# Changes to a minibinder against tRNA-specific adenosine deaminase

The target is tRNA-specific adenosine deaminase from Alphaproteobacteria.

Target sequence: MLLAIEEAKLASKNGEVPVGAVTVYNSNVIAKSGNLMVKYSDPLMHAEMIVLKRSSEILANMGLSIRHEKLDIYVTLEPCAMCAQAISLCRIANLYYGADDPKSGGVKYGSKVFEHSTCHHKPNVFSGIEKEKSKELLQKFFKKLRNSNI

Starting binder: GNNPMLSDGELNYLENEENMKTVVEVFREYPGKTLAELAEIFRARGFSEKQTRAAISLIRAVRERLAAQ

Modelled complex:
Amino acid sequence: MLLAIEEAKLASKNGEVPVGAVTVYNSNVIAKSGNLMVKYSDPLMHAEMIVLKRSSEILANMGLSIRHEKLDIYVTLEPCAMCAQAISLCRIANLYYGADDPKSGGVKYGSKVFEHSTCHHKPNVFSGIEKEKSKELLQKFFKKLRNSNI
Amino acid sequence: GNNPMLSDGELNYLENEENMKTVVEVFREYPGKTLAELAEIFRARGFSEKQTRAAISLIRAVRERLAAQ
């Protein structure tokens, strides 16, 4: 989780929402990223989506399919419905996340993607990991945005 | 029991995307090299000892997985 928090800090420095993610394969970090939605003007460039796509590409280039390798993902904020479904499609073994997201989450809140009858692969879910650090980064970022009006 | 969290000191990592690209390139270019031979190739390309250990750990895991298929 601490590596994902470092990616969130870097994202904040670049004016992104401070969300970071890391994928792990057999104790090897495969990919790490923060949000890149502002940098690329792309609302789909969530930290989770970036690391899942990079991990899939890296493993494919090494002759493996991500769906067969049981990766773990660490993310500083509860995944939204899009990212939760992507985690399922990649057959992630364990999802570790920090802060809850009552407004936009898709795991504990919102659509609760892993509880759907059409969700064929469900990761083991571990929430609240280093959540105070993740929450602090988000609160500081949104407070800064409110103070930057005018 | 299993701890679902690992510290940063317990995870192998390459520090950046450029180093990961190098690992993939070396893996694909030298399929017949031993892990010890690959370690020397990584050092010659400027990898630190930590980066070299991470690269070799990943290649070992991938080779073992491919052999099991």

All structures and changes in binding described here are computed, not measured.

## Trial 1: L58E

Leu58, in binder helix 3, lies against target Tyr25, Asn28, Ile30 and Met62. With L58E, the binder is predicted to bind far less avidly, so the starting design remains the reference, the best so far. Glutamate retains only Asn28, and binder Ser57 loses its hydrogen bond there. A charge probably suits this largely nonpolar patch poorly.

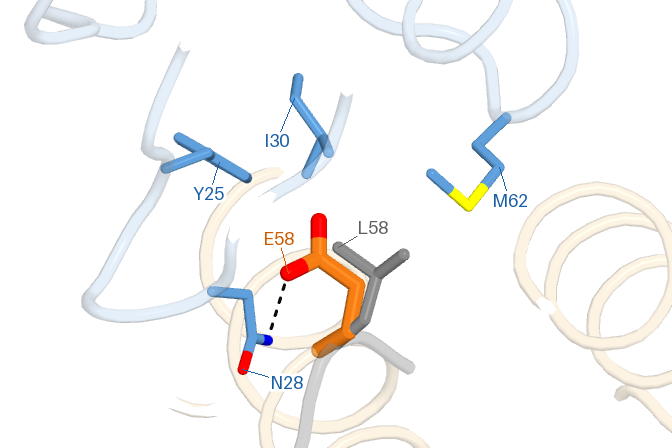
L58E beside target Tyr25, Asn28, Ile30 and Met62, with the old side chain gray, the new one orange and target residues blue. In every panel, a dashed line is a polar contact in that particular model; the text goes by what most predictions agree on, which may be fewer bonds.

## Trial 2: F27L

Phe27, in binder helix 1, rests on target Met62. F27L is classed as reducing predicted affinity and is dropped. Leucine still reaches Met62 but may cover it less well than the aromatic ring.

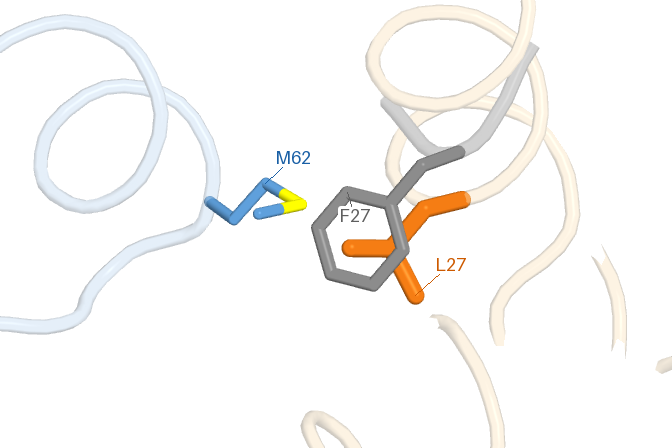
F27L with target Met62.

## Trial 3: L66K

Leu66, in binder helix 3, touches target Gly63 and Leu64. Predicted binding moves in neither direction, and the reference stands. Lysine keeps Leu64 and hydrogen-bonds to the target's Met62 backbone, perhaps offsetting the lost Gly63 contact.

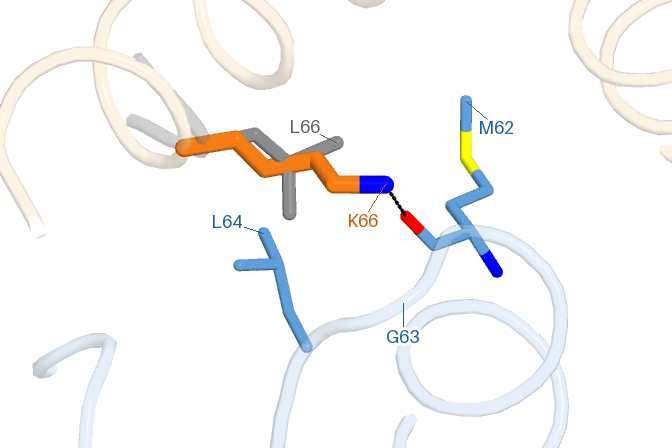
L66K with target Met62, Gly63 and Leu64.

## Trial 4: M20F

Met20, in binder helix 1, meets target Ile30 and Ile58. With M20F, the binder is expected to bind much as before, so methionine stays. Phenylalanine meets the same isoleucines, suggesting that either hydrophobic side chain serves.

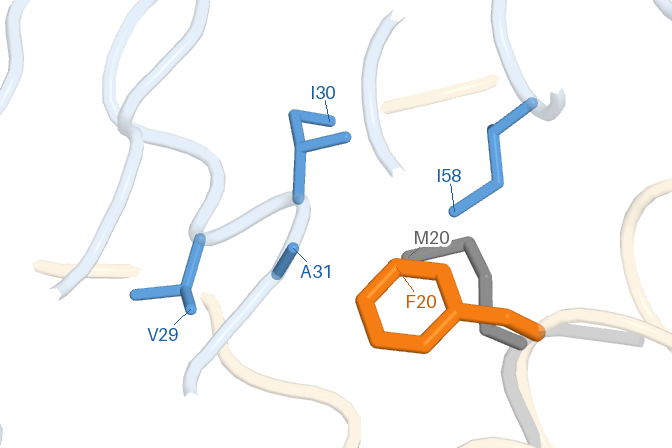
M20F near target Ile30 and Ile58.

## Trial 5: R28S+S57L

Binder Arg28, in helix 1, grazes target Asn61, while Ser57, in helix 3, hydrogen-bonds to target Asn28. The pair is predicted to be affinity-reducing and is discarded. Ser28 still grazes Asn61, and Leu57 only brushes Asn28. The lost hydrogen bond is a plausible cause, but neither change is isolated.

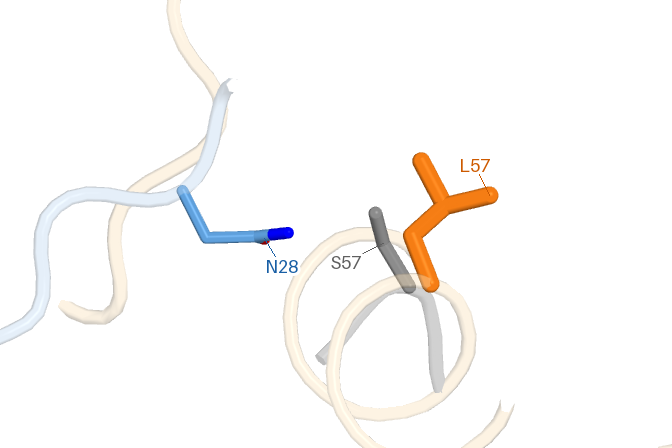
S57L with target Asn28.

## Trial 6: N12T

Binder loop residue Asn12 touches target Asn28 and forms a backbone hydrogen bond with target Ser27. Computed binding stays level, and the change is not kept. Threonine preserves that bond and adds others to target Ser27, Asn28 and Val29. Backbone pairing may matter more here than the side chain.

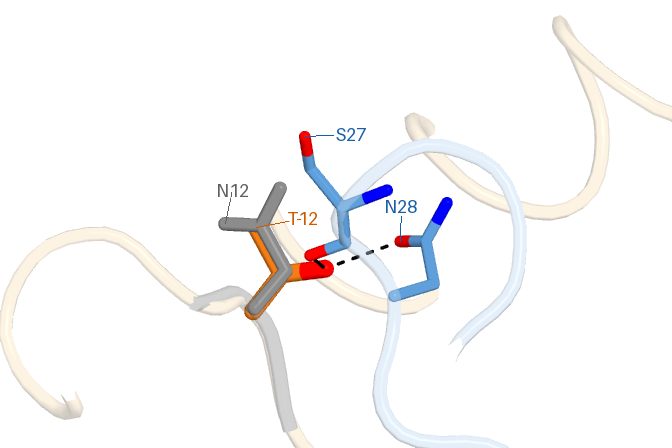
N12T with target Ser27 and Asn28.

## Trial 7: R65G

Arg65, in binder helix 3, touches target Leu64, hydrogen-bonds to the His68 backbone and forms a salt bridge with Glu69. With R65G, the binder is predicted to bind about as avidly, and arginine is retained. Glycine barely reaches this patch, but binder Asp8 gains backbone partners in target Met1 and Leu2, which might compensate.

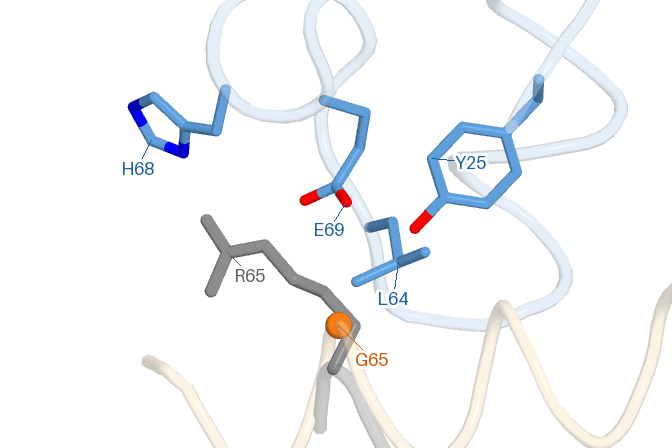
R65G near target Leu64, His68 and Glu69.

## Trial 8: P4G

Binder loop residue Pro4 lies on target Tyr96, and its backbone hydrogen-bonds to target Tyr74. P4G ranks as affinity-enhancing in the prediction and becomes the reference. Glycine makes no lasting contact, so the gain is not explained directly. Its flexibility may let the loop settle more favorably.

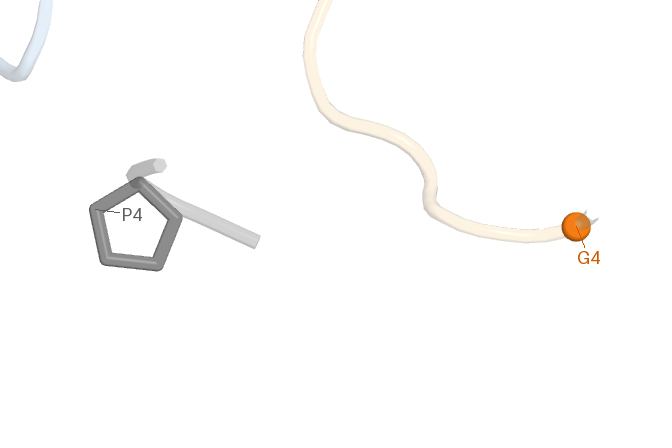
P4G, with the old binder superimposed on the new pose.

## Trial 9: A54L

Ala54, in binder helix 3, lightly touches target Asn28. Predicted binding falls steeply, and alanine stays. Leucine adds no contact, while binder Leu11 loses target Val24 and Ser27, and binder Asn12 loses its backbone bond to Ser27. The extra bulk probably displaces this loop.

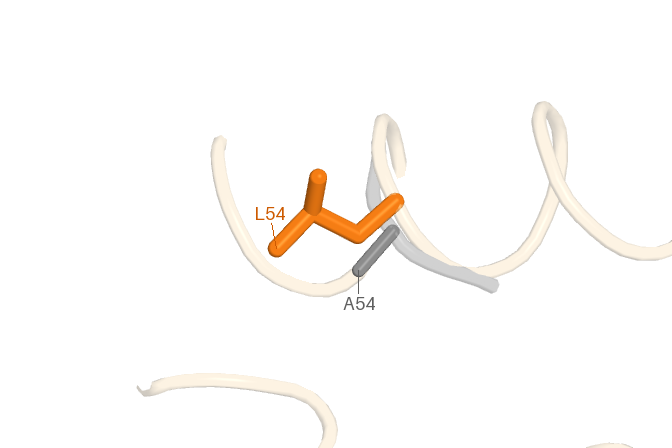
A54L in the binder.

## Trial 10: E17D

Glu17, in binder helix 1, lies against target Arg54 and forms a salt bridge with it. With E17D, binding is expected to remain much the same, and the reference holds. The shorter aspartate keeps the bridge, apparently an even exchange.

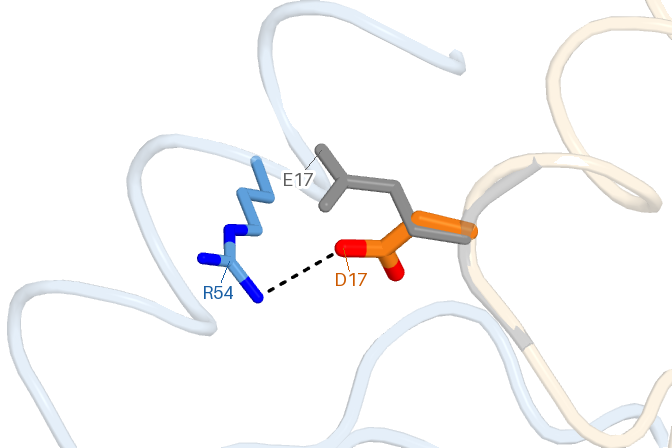
E17D with target Arg54.

## Trial 11: G32D+L66R

Binder loop residue Gly32 has no persistent target contact, while Leu66 touches target Gly63 and Leu64. The combination is classed as lowering predicted affinity and is set aside. Asp32 stays clear of the target, and Arg66 trades Gly63 for a hydrogen bond to the target's Met62 backbone. Lysine did likewise without penalty, so these contacts do not explain the loss.

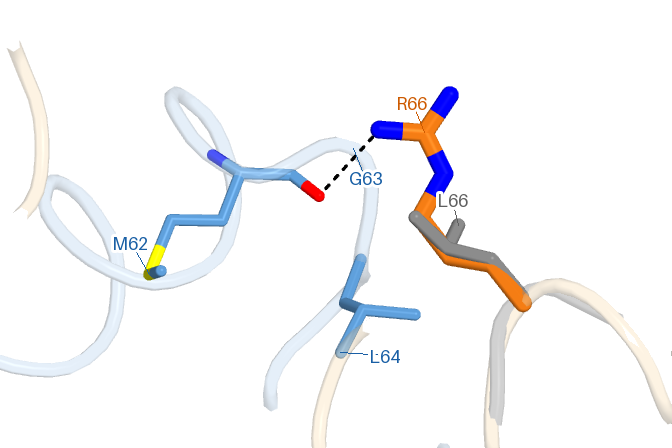
L66R with target Met62, Gly63 and Leu64.

## Trial 12: E17G

This change removes the side chain of binder Glu17, the partner of target Arg54. Computed binding shows no clear shift, and the reference is unchanged. The salt bridge disappears, as does contact between binder Tyr13 and target Leu3. The bridge seems to contribute little, as is common for ion pairs exposed to water.

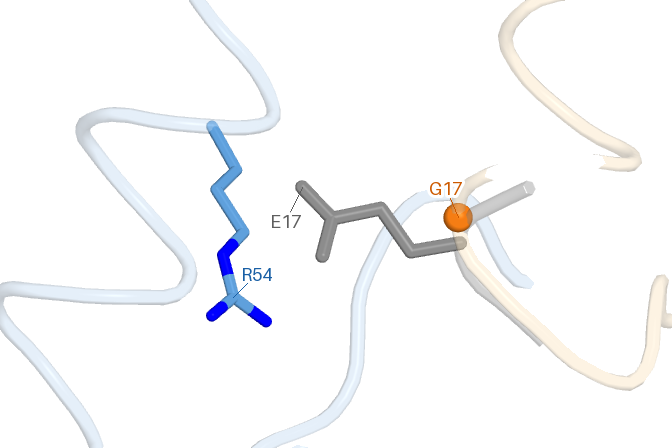
E17G with target Arg54.

## Trial 13: N2P+E17D

Asn2, in the binder's opening loop, has no regular target partner, and Glu17 pairs with target Arg54. With N2P+E17D, the binder is predicted to bind more avidly, and both changes enter the reference. Asp17 keeps the bridge, while Pro2 stays off the target. Since E17D alone was neutral, the gain likely involves proline, perhaps by restraining the loop.

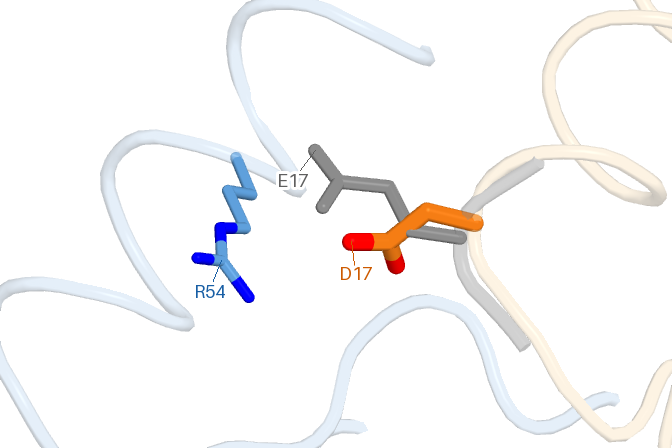
E17D with target Arg54.

## Trial 14: L58Y

In the reference, binder Leu58 contacts target Asn28, Ile30 and Met62, with a backbone hydrogen bond to Asn28. L58Y is predicted to be strongly affinity-reducing and is rejected. Tyrosine reaches these residues and target Tyr25 but loses the hydrogen bond. Taken with L58E, this suggests a site selective for both size and nonpolar character.

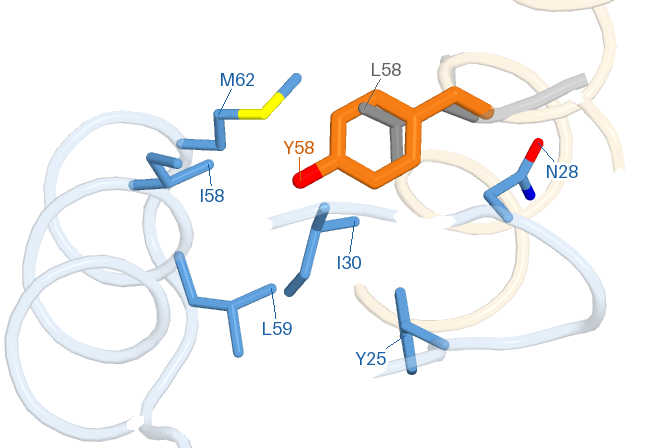
L58Y among target Tyr25, Asn28, Ile30 and Met62.

## Trial 15: G32D

Binder Gly32, which lacks a target partner, now changes alone. Predicted binding is essentially flat, and glycine stays. Aspartate also finds no partner. This points toward L66R in trial 11, although the reference has since changed.

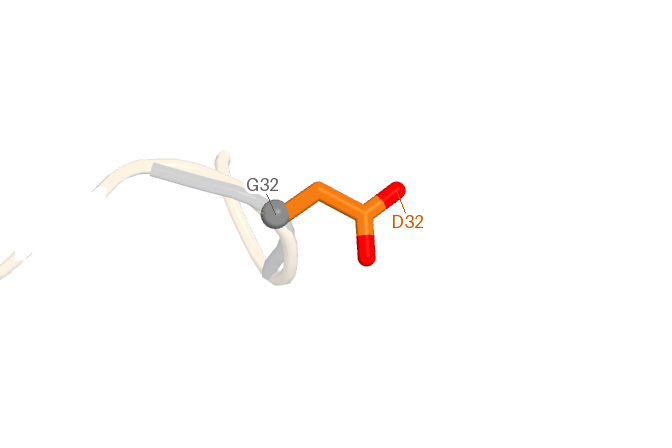
G32D in the binder.

## Trial 16: S57H

Binder Ser57 hydrogen-bonds to target Asn28. With S57H, the binder is expected to bind about as well, and serine is kept. Histidine preserves that bond and adds one to the target's Asn26 backbone, while binder Leu58 loses its backbone bond to Asn28. Gains and losses may cancel.

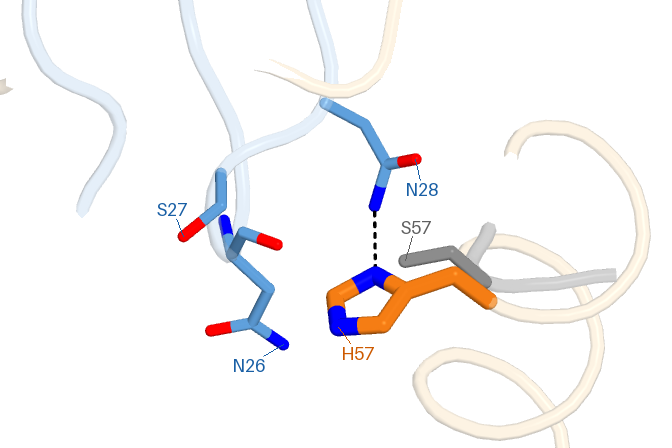
S57H with target Asn26, Ser27 and Asn28.

## Trial 17: M5L+L66R

Binder loop residue Met5 lies against target Tyr74, Tyr96 and Ile129, with a backbone bond to Tyr96, and Leu66 touches target Gly63 and Leu64. The pair falls in the affinity-reducing class by prediction and is not adopted. Leu5 preserves methionine's contacts, while Arg66 again exchanges Gly63 for the target's Met62 backbone. Shared by two weaker designs, L66R is the likelier cause, though it is never tested alone.

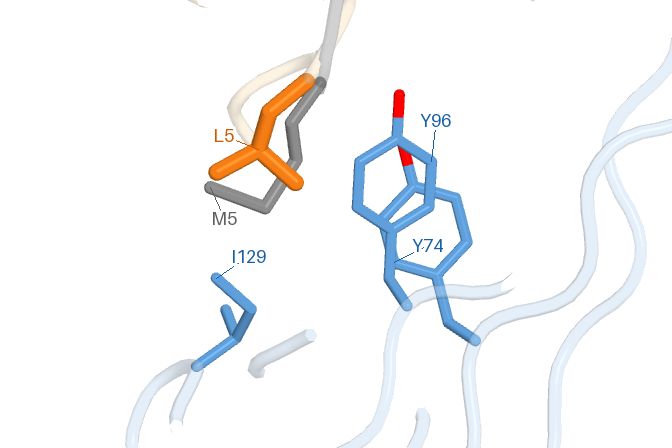
M5L with target Tyr74, Tyr96 and Ile129.

## Trial 18: R65N

Binder Arg65 engages target Leu64, the His68 backbone and Glu69. Predicted binding goes down, so arginine stays. Asparagine keeps Leu64 and hydrogen-bonds to target Tyr25 and Glu69, while binder Ala61 also engages Tyr25. Glycine was tolerated in an earlier reference, so the missing salt bridge is an incomplete explanation, and the new arrangement may itself be unfavorable.

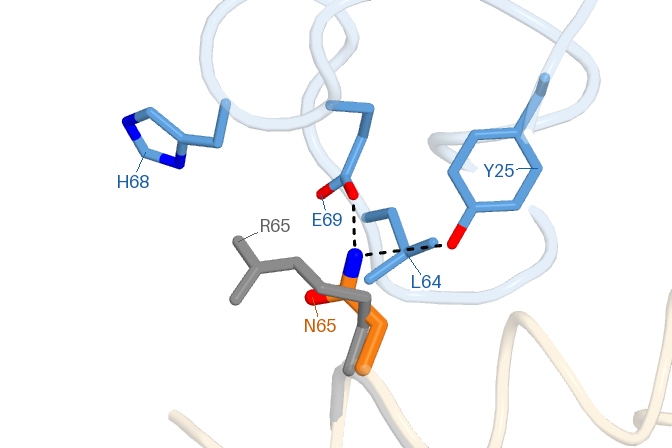
R65N with target Tyr25, Leu64, His68 and Glu69.

## Trial 19: Q51E

Gln51, in binder helix 3, makes no sustained contact with the target. With Q51E, the binder is predicted to bind more avidly, and this becomes the reference. Glutamate makes none either, but binder Asp8 gains a hydrogen bond to the target's Leu3 backbone. Binder Asp17 leaves target Arg54 for Lys32, near the like-charged Glu7. The benefit appears indirect, and these mixed shifts do not settle its cause.

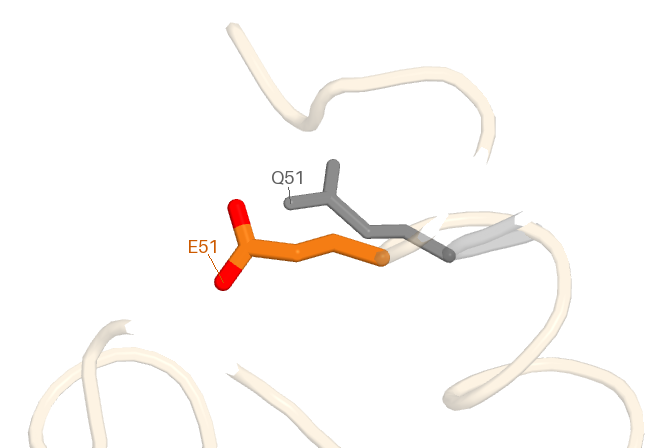
Q51E in the binder.

## What the target wants from a binder

The best design carries N2P+P4G+E17D+Q51E. It is predicted to bind far better than the start, with a confidently modelled interface.

Final binder: GPNGMLSDGELNYLENDENMKTVVEVFREYPGKTLAELAEIFRARGFSEKETRAAISLIRAVRERLAAQ

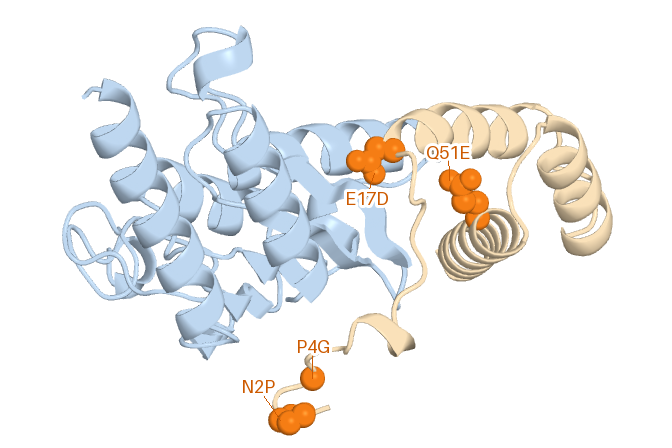
The final complex, with the target pale blue, the binder pale orange and side chains that differ from the start as orange spheres.

The predictions favor a nonpolar center over target Ile30, Ile58, Met62 and Leu64. The binder covers it with Leu58, Phe27, methionine or phenylalanine at position 20, and the untested Val24 and Val62. Beside it, they favor a small residue at binder position 54 and a hydrogen-bonding one, serine or histidine, at 57 facing target Asn28.

In the binder's opening loop, Met5 lies on target Tyr74, Tyr96 and Ile129, Leu11 and Tyr13 meet target Val29, and the backbone of residue 12 pairs with target Ser27 and Val29. The modelled gains come with Gly4, Pro2 (alongside Asp17) and Glu51. Those three residues make no lasting target contact, which suggests that conformation matters alongside direct interactions.

The salt bridges from binder positions 17 and 65 each appear dispensable where glycine was tried. The predictions argue against glutamate or tyrosine at binder position 58 and leucine at 54 most strongly, then leucine at 27, asparagine at 65 and, less certainly, arginine at 66.